# Reading the interface between a minibinder and YajD

Our target is the putative HNH nuclease YajD from Staphylococcaceae: MKNESTKSYETYRYERDKQFIKEYNSKVWKQTRKSIMLRDDGLCQYCLAEGIICKAEVVDHFIPMRDDFDKRFDADNLVASCIRHNTLKEKDEQRLRNKQITLEEYKNKWKYGDD

Our starting minibinder has 71 residues: SLLSRARNEAEVVAIAYRMIDRRARSTGGPGLLVPEDLDPDERAVYLAFLRIKASRPGPLARAIRRYLEGQ

Backbone model:
């Protein structure tokens, strides 16, 4: 039997996910994506950090919209990425949330390592 | 050689993109320039390209510099 708390949470998640889809389709996002692609030479920056030259296909949020929606257009939170790294990063974000990897391990792999 | 034909950084990038496109056509997937797969002419362009990216400020350029130093 579902209680009202559980039902409200499911409705909240559904509406949040719809908002993310809307943002990806917005004119502001399309302009932001173009700006980041120009900044990053159309190449996957994660591949470059590994010594691999590869075309970018998406613009990745370093901090996902679900974790900080207000950073969705911040250029410092955005990087051109290939699909492979984008998918791997999503998996590692989940592993980090589940404490299967440490924050230091995650940062060393994805840009937030030592400077 | 391929690298000797490039007169500036933009031409190095253009050569690298043509190398990527050639690889994409041969594999049917995304083109990748992996250093172990490059002949000497291609590797010279690859290294020049990485040095261009490594000369910029920021954490990604520092990561590329660390990669190049470990080669």
């Amino acid at each position: 039997m579902k209680n009202e708390s559980t039902k409200s949470y499911e409705t909240y998640r559904y509406e949040r996910d719809k908002q993310f889809i809307k943002e990806y389709n917005s004119k502001v996002w399309k302009q932001t994506r173009k700006s980041i692609m120009l900044r990053d030479d159309g190449l996957c920056q994660y591949c470059l950090a590994e010594g691999i030259i590869c075309k970018a296909e998406v613009v990745d949020h370093f901090i996902p919209m679900r974790d900080d929606f207000d950073k969705r257009f911040d250029a410092d939170n955005l990087v051109a990425s290939c699909i492979r790294h984008n998918t791997l990063k999503e998996k590692d974000e989940q592993r980090l949330r589940n404490k299967q990897i440490t924050l230091e391990e995650y940062k060393n792999k994805w840009k937030y390592g030592d400077d | 050689s391929l690298l000797s034909r490039a007169r500036n950084e933009a031409e190095v990038v253009a050569i690298a993109y043509r190398m990527i496109d050639r690889r994409a056509r041969s594999t049917g997937g995304p083109g990748l320039l992996v250093p172990e797969d490059l002949d000497p002419d291609e590797r010279a362009v690859y290294l020049a390209f990485l040095r261009i990216k490594a000369s910029r400020p920021g954490p990604l350029a520092r990561a590329i510099r660390r990669y190049l130093e470990g080669q």

The site centers on the target's stretch from Asp41 to Lys55, where charged residues flank hydrophobic Leu43, Leu48 and Ile53. The binder meets it with three helices and their connecting loops.

All structures and outcomes here are computed, so experiments might tell a different story. We compare each variant with the baseline, the best design so far. Residues are the binder's unless assigned to the target.

## 1. Y46W and R66N

Against the starting baseline, Y46W with R66N confers far weaker predicted binding. Tyr46 ordinarily hydrogen-bonds to the backbone of target Gly51 and rests against target Ile53, while Arg66 has no steady partner. The variant cannot be placed reliably. Tryptophan may fit poorly, though we cannot separate the substitutions.

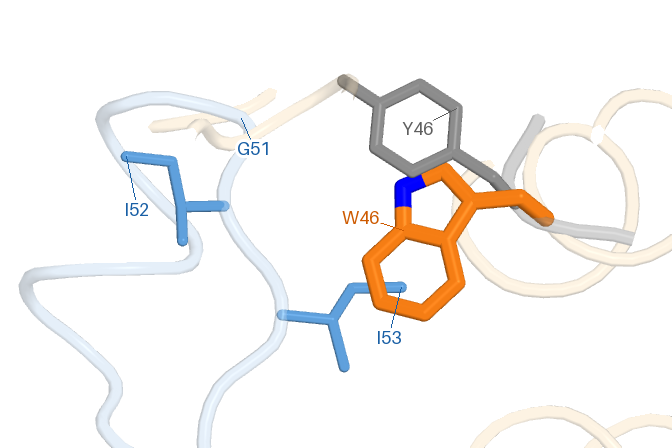
Y46W on the earlier pose, with the old side chain gray, the new one orange, and target Gly51, Ile52 and Ile53 blue. In every panel, a dashed line is a polar contact in that particular model; the text goes by what most predictions agree on, which may be fewer bonds.

## 2. R56W

The predicted effect of R56W is severely detrimental. Arg56 reaches from a loop to form a salt bridge with target Asp41. Tryptophan cannot supply that charge, which may be why no convincing complex emerges.

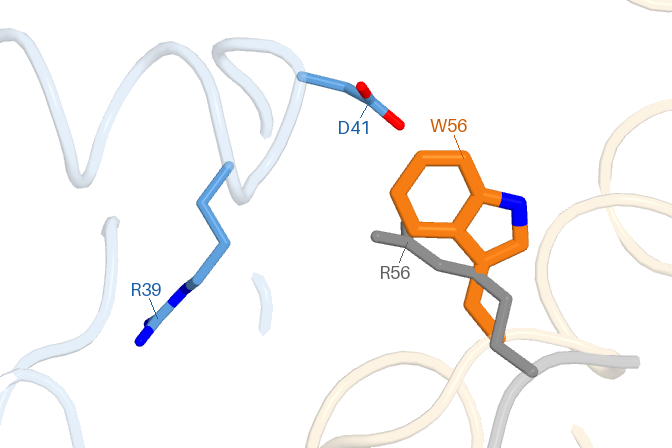
R56W on the earlier pose, beside target Arg39 and Asp41.

## 3. I20K and L33M

With I20K and L33M, the binder is expected to bind far less strongly. Ile20 and Leu33 both cover target Ile53, and Ile20 also meets target Lys55. The new arrangement is uncertain, but lysine could bring like charges together at a hydrophobic patch.

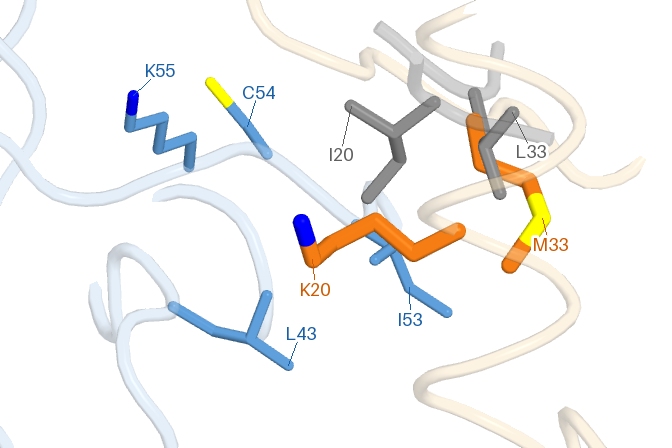
I20K and L33M near target Leu43, Ile53, Cys54 and Lys55.

## 4. Y46R and R62E

Y46R with R62E seems to hurt predicted binding badly. Arg62 only grazes target Asp115, so suspicion falls on exchanging the Tyr46 ring for a flexible, charged chain beside target Ile53. We have no dependable structure to check this.

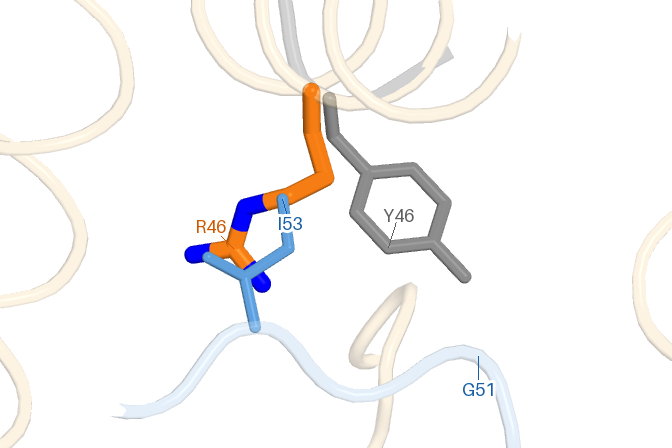
Y46R on the earlier pose, beside target Gly51 and Ile53.

## 5. Y46M

The modeled complex suggests that Y46M loosens binding. Methionine still touches target Ile53, but loses the packing and hydrogen bond at target Gly51. That loss probably outweighs a new contact between Pro59 and target Gly113.

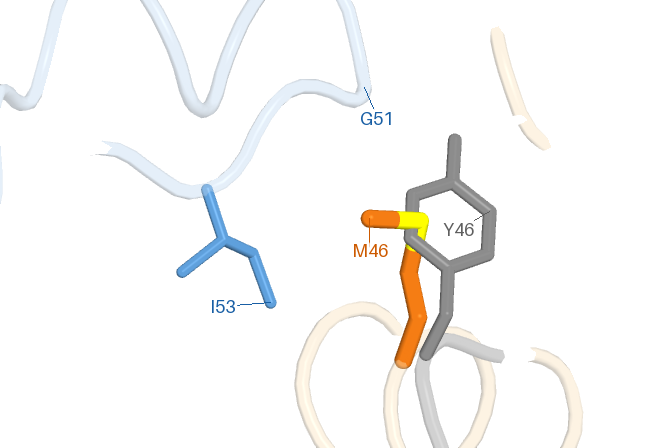
Y46M beside target Gly51 and Ile53.

## 6. G31W and Y67R

Together, G31W and Y67R confer greatly diminished predicted binding. Gly31 skims target Ile53 and Cys54, while Tyr67, in helix 3, lies against target Glu50 and Gly51. A crowded loop or lost aromatic packing could be responsible, but the variant's placement is unresolved.

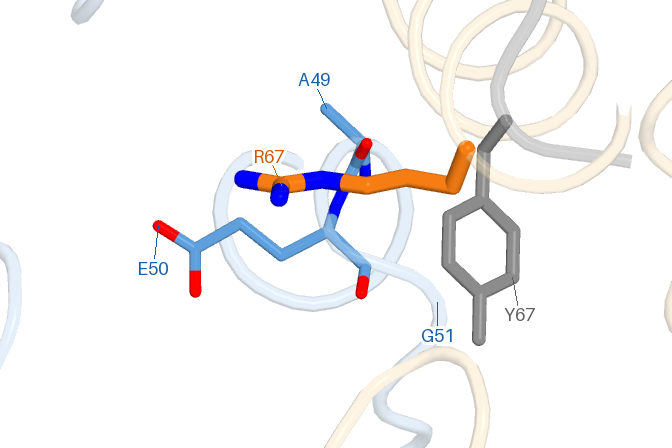
Y67R on the earlier pose, beside target Ala49, Glu50 and Gly51.

## 7. I64L

The computed effect of I64L is roughly neutral. Ile64 sits against target Leu48, which leucine only brushes. Phe49 also loses that partner, while Pro59 gains target Gly113. These shifts appear tolerable, but the baseline keeps isoleucine.

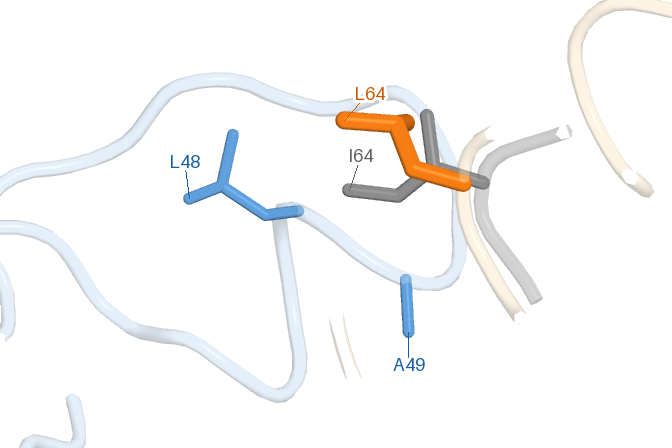
I64L beside target Leu48 and Ala49.

## 8. L33Y and L50R

Given L33Y and L50R, the binder is predicted to hold much more weakly. Leu33 pairs its backbone with that of target Ile53, and Leu50 lightly touches target Leu48, Gly51 and Ile53. Added bulk or charge may disturb this largely nonpolar patch, though the new contacts are unknown.

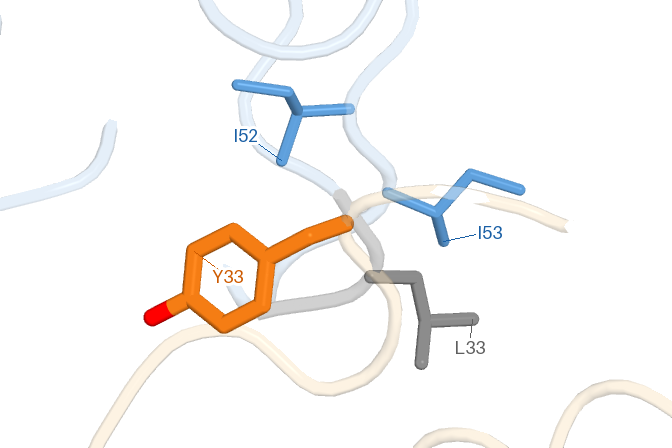
L33Y beside target Ile52 and Ile53.

## 9. R18E

R18E seems to help predicted binding, and it enters the baseline. Neither side chain at this helix 1 position steadily touches the target. Elsewhere, Pro59 gains target Tyr112 and Phe49 loses target Leu48. The contacts do not explain the improvement.

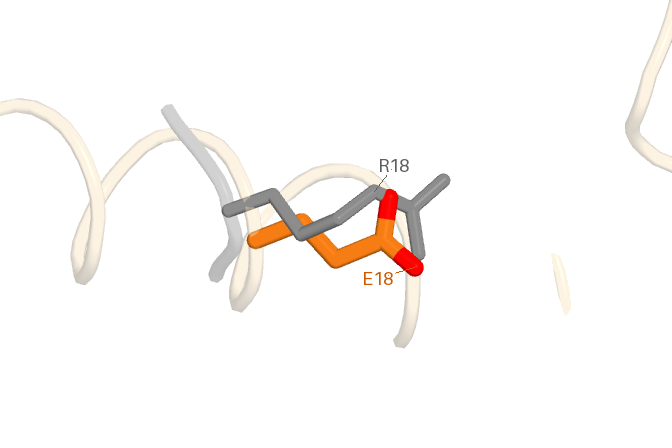
R18E, with no target residue close enough to draw.

## 10. K53A

Modeling suggests that K53A loosens binding drastically. Lys53, in helix 2, forms a salt bridge with target Asp41. Alanine gives up both charge and reach, and either loss might explain why the variant finds no clear docking position.

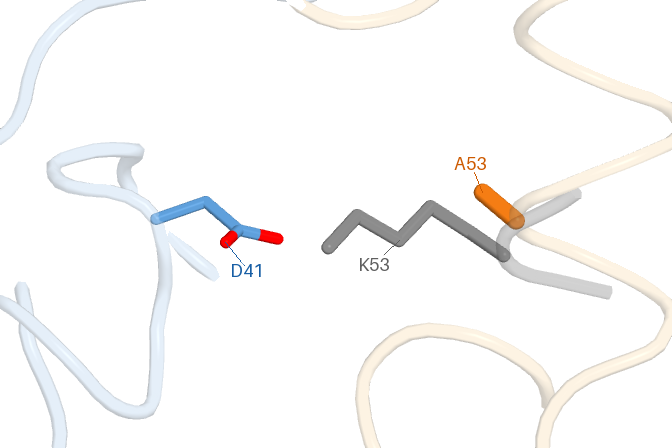
K53A on the earlier pose, beside target Asp41.

## 11. P59V and A63F

Relative to the baseline, P59V with A63F confers weaker predicted binding. Valine preserves proline's contact with target Tyr112. Phe63 keeps target Ala49 but trades target Tyr112 for Lys111, and Leu60 and Arg66 also lose that tyrosine. The larger ring may be rearranging this edge.

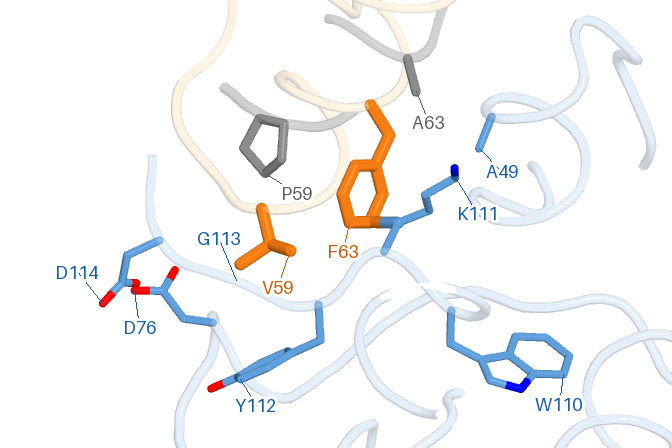
P59V and A63F near target Ala49, Asp76, Lys111 and Tyr112.

## 12. Y17H and I20E

The expected effect of Y17H with I20E is strongly unfavorable. Tyr17 hydrogen-bonds to the backbone of target Asp41 and leans on target Leu43. Histidine may fall short, while glutamate replaces Ile20 with a charge beside target Ile53. Without a trustworthy structure, both explanations remain tentative.

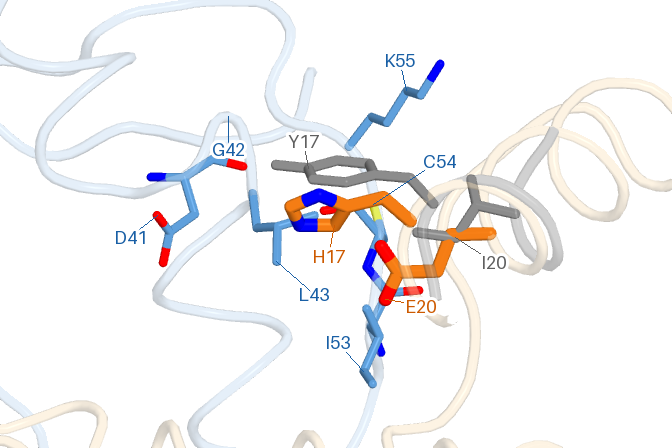
Y17H and I20E on the earlier pose, near target Asp41, Leu43, Ile53 and Lys55.

## 13. I20L and L60V

With I20L and L60V, the binder is predicted to bind more strongly, and both carry forward. Leu20 retains target Ile53 and Lys55 and adds target Cys54. The smaller Val60 keeps target Gln45 but releases target Leu48, Ala49 and Tyr112.

Meanwhile, Pro30 gains target Cys54 and Glu57, and Arg56 regains its bridge to target Asp41. The binder may sit better overall, but neither substitution alone gets the credit.

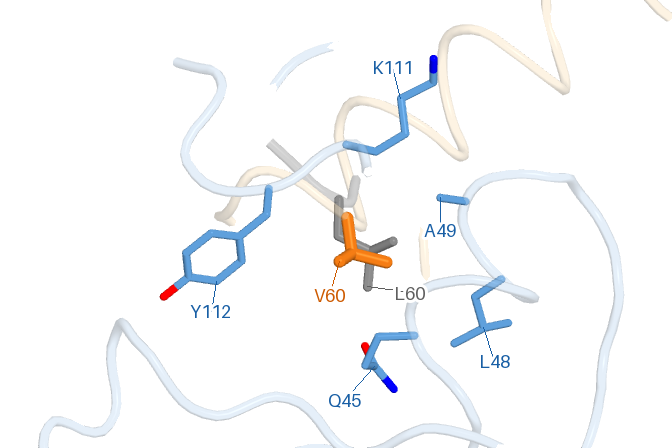
L60V near target Gln45, Leu48, Ala49 and Tyr112.

## 14. A63F

A63F on its own seems to hurt computed binding. Phenylalanine adds target Tyr112 to alanine's partners, target Ala49 and Lys111. However, the recent Pro30 contacts and the Arg56 salt bridge disappear. Extra local packing apparently comes at a price elsewhere.

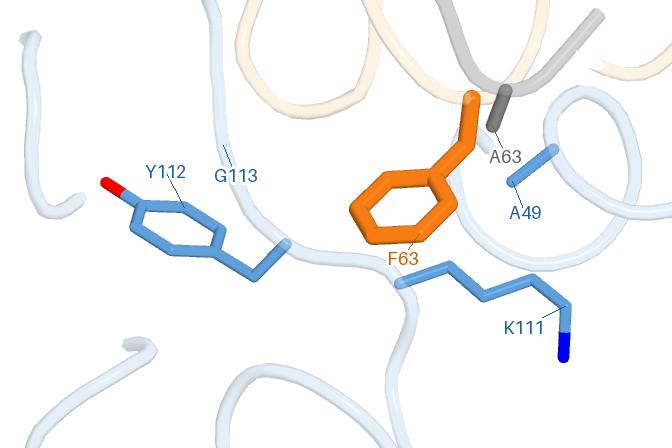
A63F near target Ala49, Lys111, Tyr112 and Gly113.

## 15. F49V and K53M

The modeled complex suggests that F49V with K53M tightens binding, giving us a new baseline. Val49 keeps target Ile53 but gives up target Leu43. Met53 exchanges the salt bridge for packing against target Asp40, Leu43 and Leu48, while Tyr17 gains a hydrogen bond to the backbone of target Gly42. The substitutions may be complementary, with methionine covering surface that phenylalanine vacates.

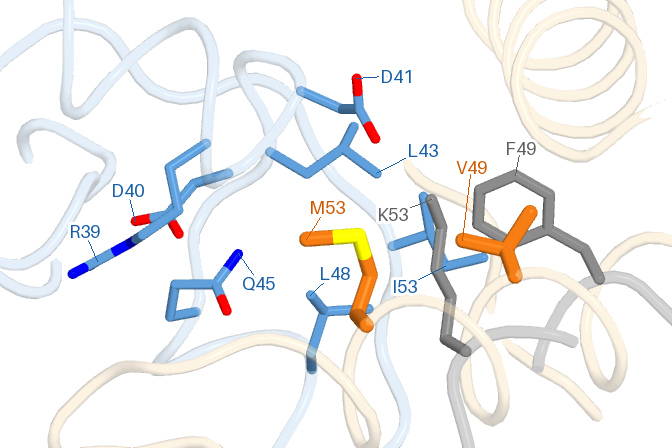
F49V and K53M near target Asp40, Asp41, Leu43, Leu48 and Ile53.

## 16. A63K

Against this baseline, A63K confers much poorer predicted binding. Ala63 touches target Lys111, so lysine could bring both crowding and repulsion. No reliable complex is available to confirm that.

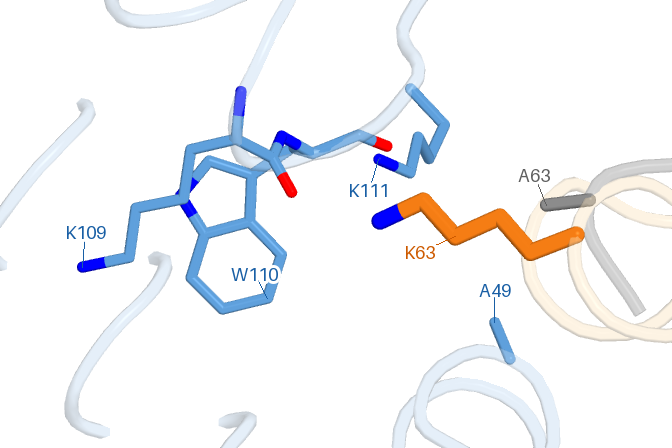
A63K on the earlier pose, near target Ala49, Lys109, Trp110 and Lys111.

## 17. L20I

The predicted effect of L20I is about neutral, so Leu20 stays. Isoleucine keeps target Cys54 and Lys55 but loses target Ile53. Either hydrophobic isomer seems adequate, which cautions us against crediting leucine for the gain in variant 13.

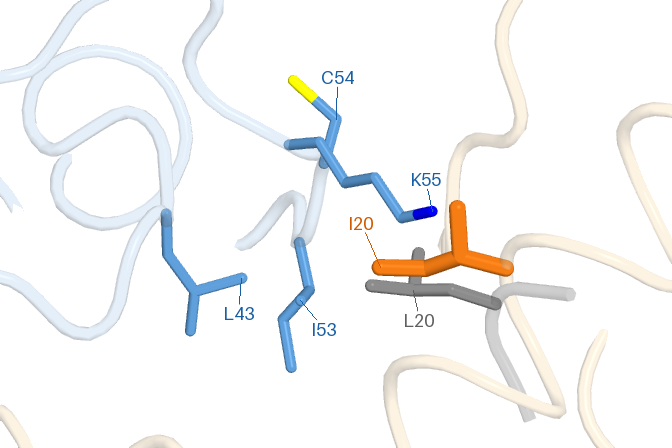
L20I near target Leu43, Ile53, Cys54 and Lys55.

## 18. Y46T and M53Q

With Y46T and M53Q, the binder is expected to bind about as strongly, and the baseline stands. Thr46 keeps target Ile53 but loses the hydrogen bond to target Gly51. Gln53 gives up target Leu43 and hydrogen-bonds to target Asp41 and Gln45. Those new bonds may offset the losses.

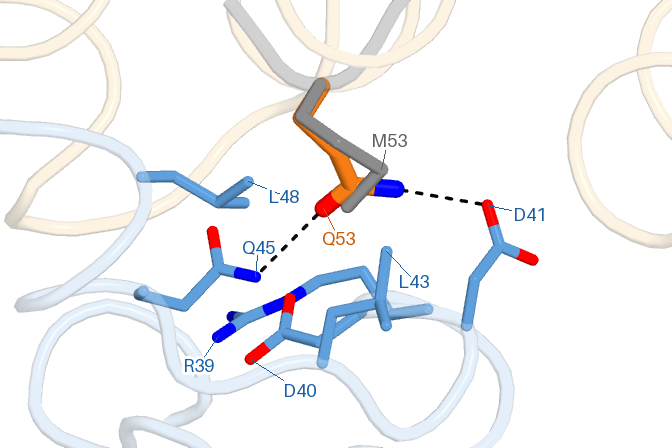
M53Q near target Asp40, Asp41, Leu43, Gln45 and Leu48.

## 19. G31A and Y46V

G31A with Y46V seems to hurt predicted binding severely. Val46 holds none of tyrosine's contacts, and the binder shifts. Ala31 now pairs with the backbone of target Ile53, and Leu33 with that of target Gly51. Tyr17 loses its hydrogen bonds and Asp21 its salt bridge to target Lys55, suggesting that the shift weakens helix 1's grip.

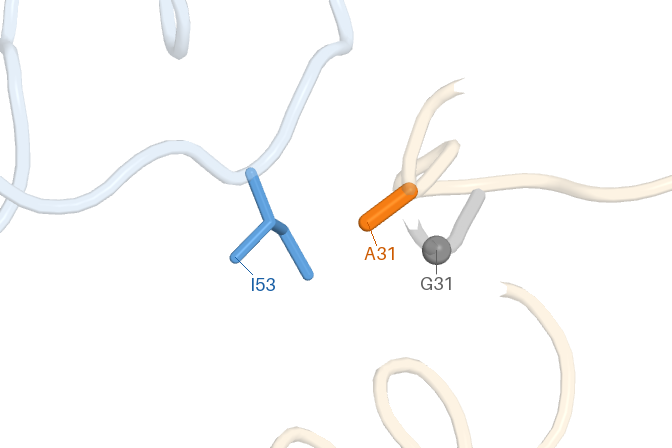
G31A beside target Ile53, with the old binder laid onto the new pose.

## What this target wants

The best design is variant 15, carrying R18E, I20L, F49V, K53M and L60V: SLLSRARNEAEVVAIAYEMLDRRARSTGGPGLLVPEDLDPDERAVYLAVLRIMASRPGPVARAIRRYLEGQ

It is predicted to bind far better than the start, with a confidently modeled interface.

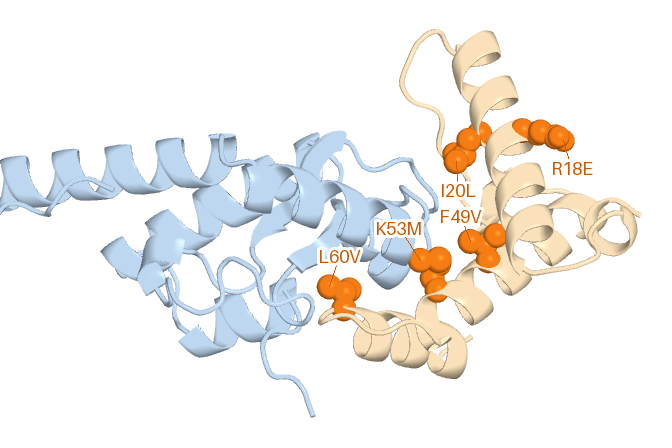
The final complex, with the target pale blue, the binder pale orange, and side chains that differ from the start as orange spheres.

The predictions favor hydrophobic cover around target Ile53, supplied by Leu20, Leu33, Tyr46, Val49 and Leu50, with isoleucine also acceptable at 20. Tyr17, Tyr46 and the Leu33 backbone hydrogen-bond to the target's backbone. On either side, Asp21 pairs with target Lys55 and Arg56 with target Asp41.

Binder position 53 appears to need reach more than charge, since methionine and glutamine both serve alongside Val49. In helix 3, the favored design has compact Val60 and Ala63, an aliphatic residue at 64, and Tyr67 against target Glu50 and Gly51. Glu18 is favored without any steady contact.

The predictions argue against alanine at 53, tryptophan at 56, and bulk or positive charge at 63. Charges at 20 or 50 also look risky, though they appear only in paired substitutions. Tyr46 is best retained: its replacement is tolerated only in the variant that also gains hydrogen bonds through Gln53.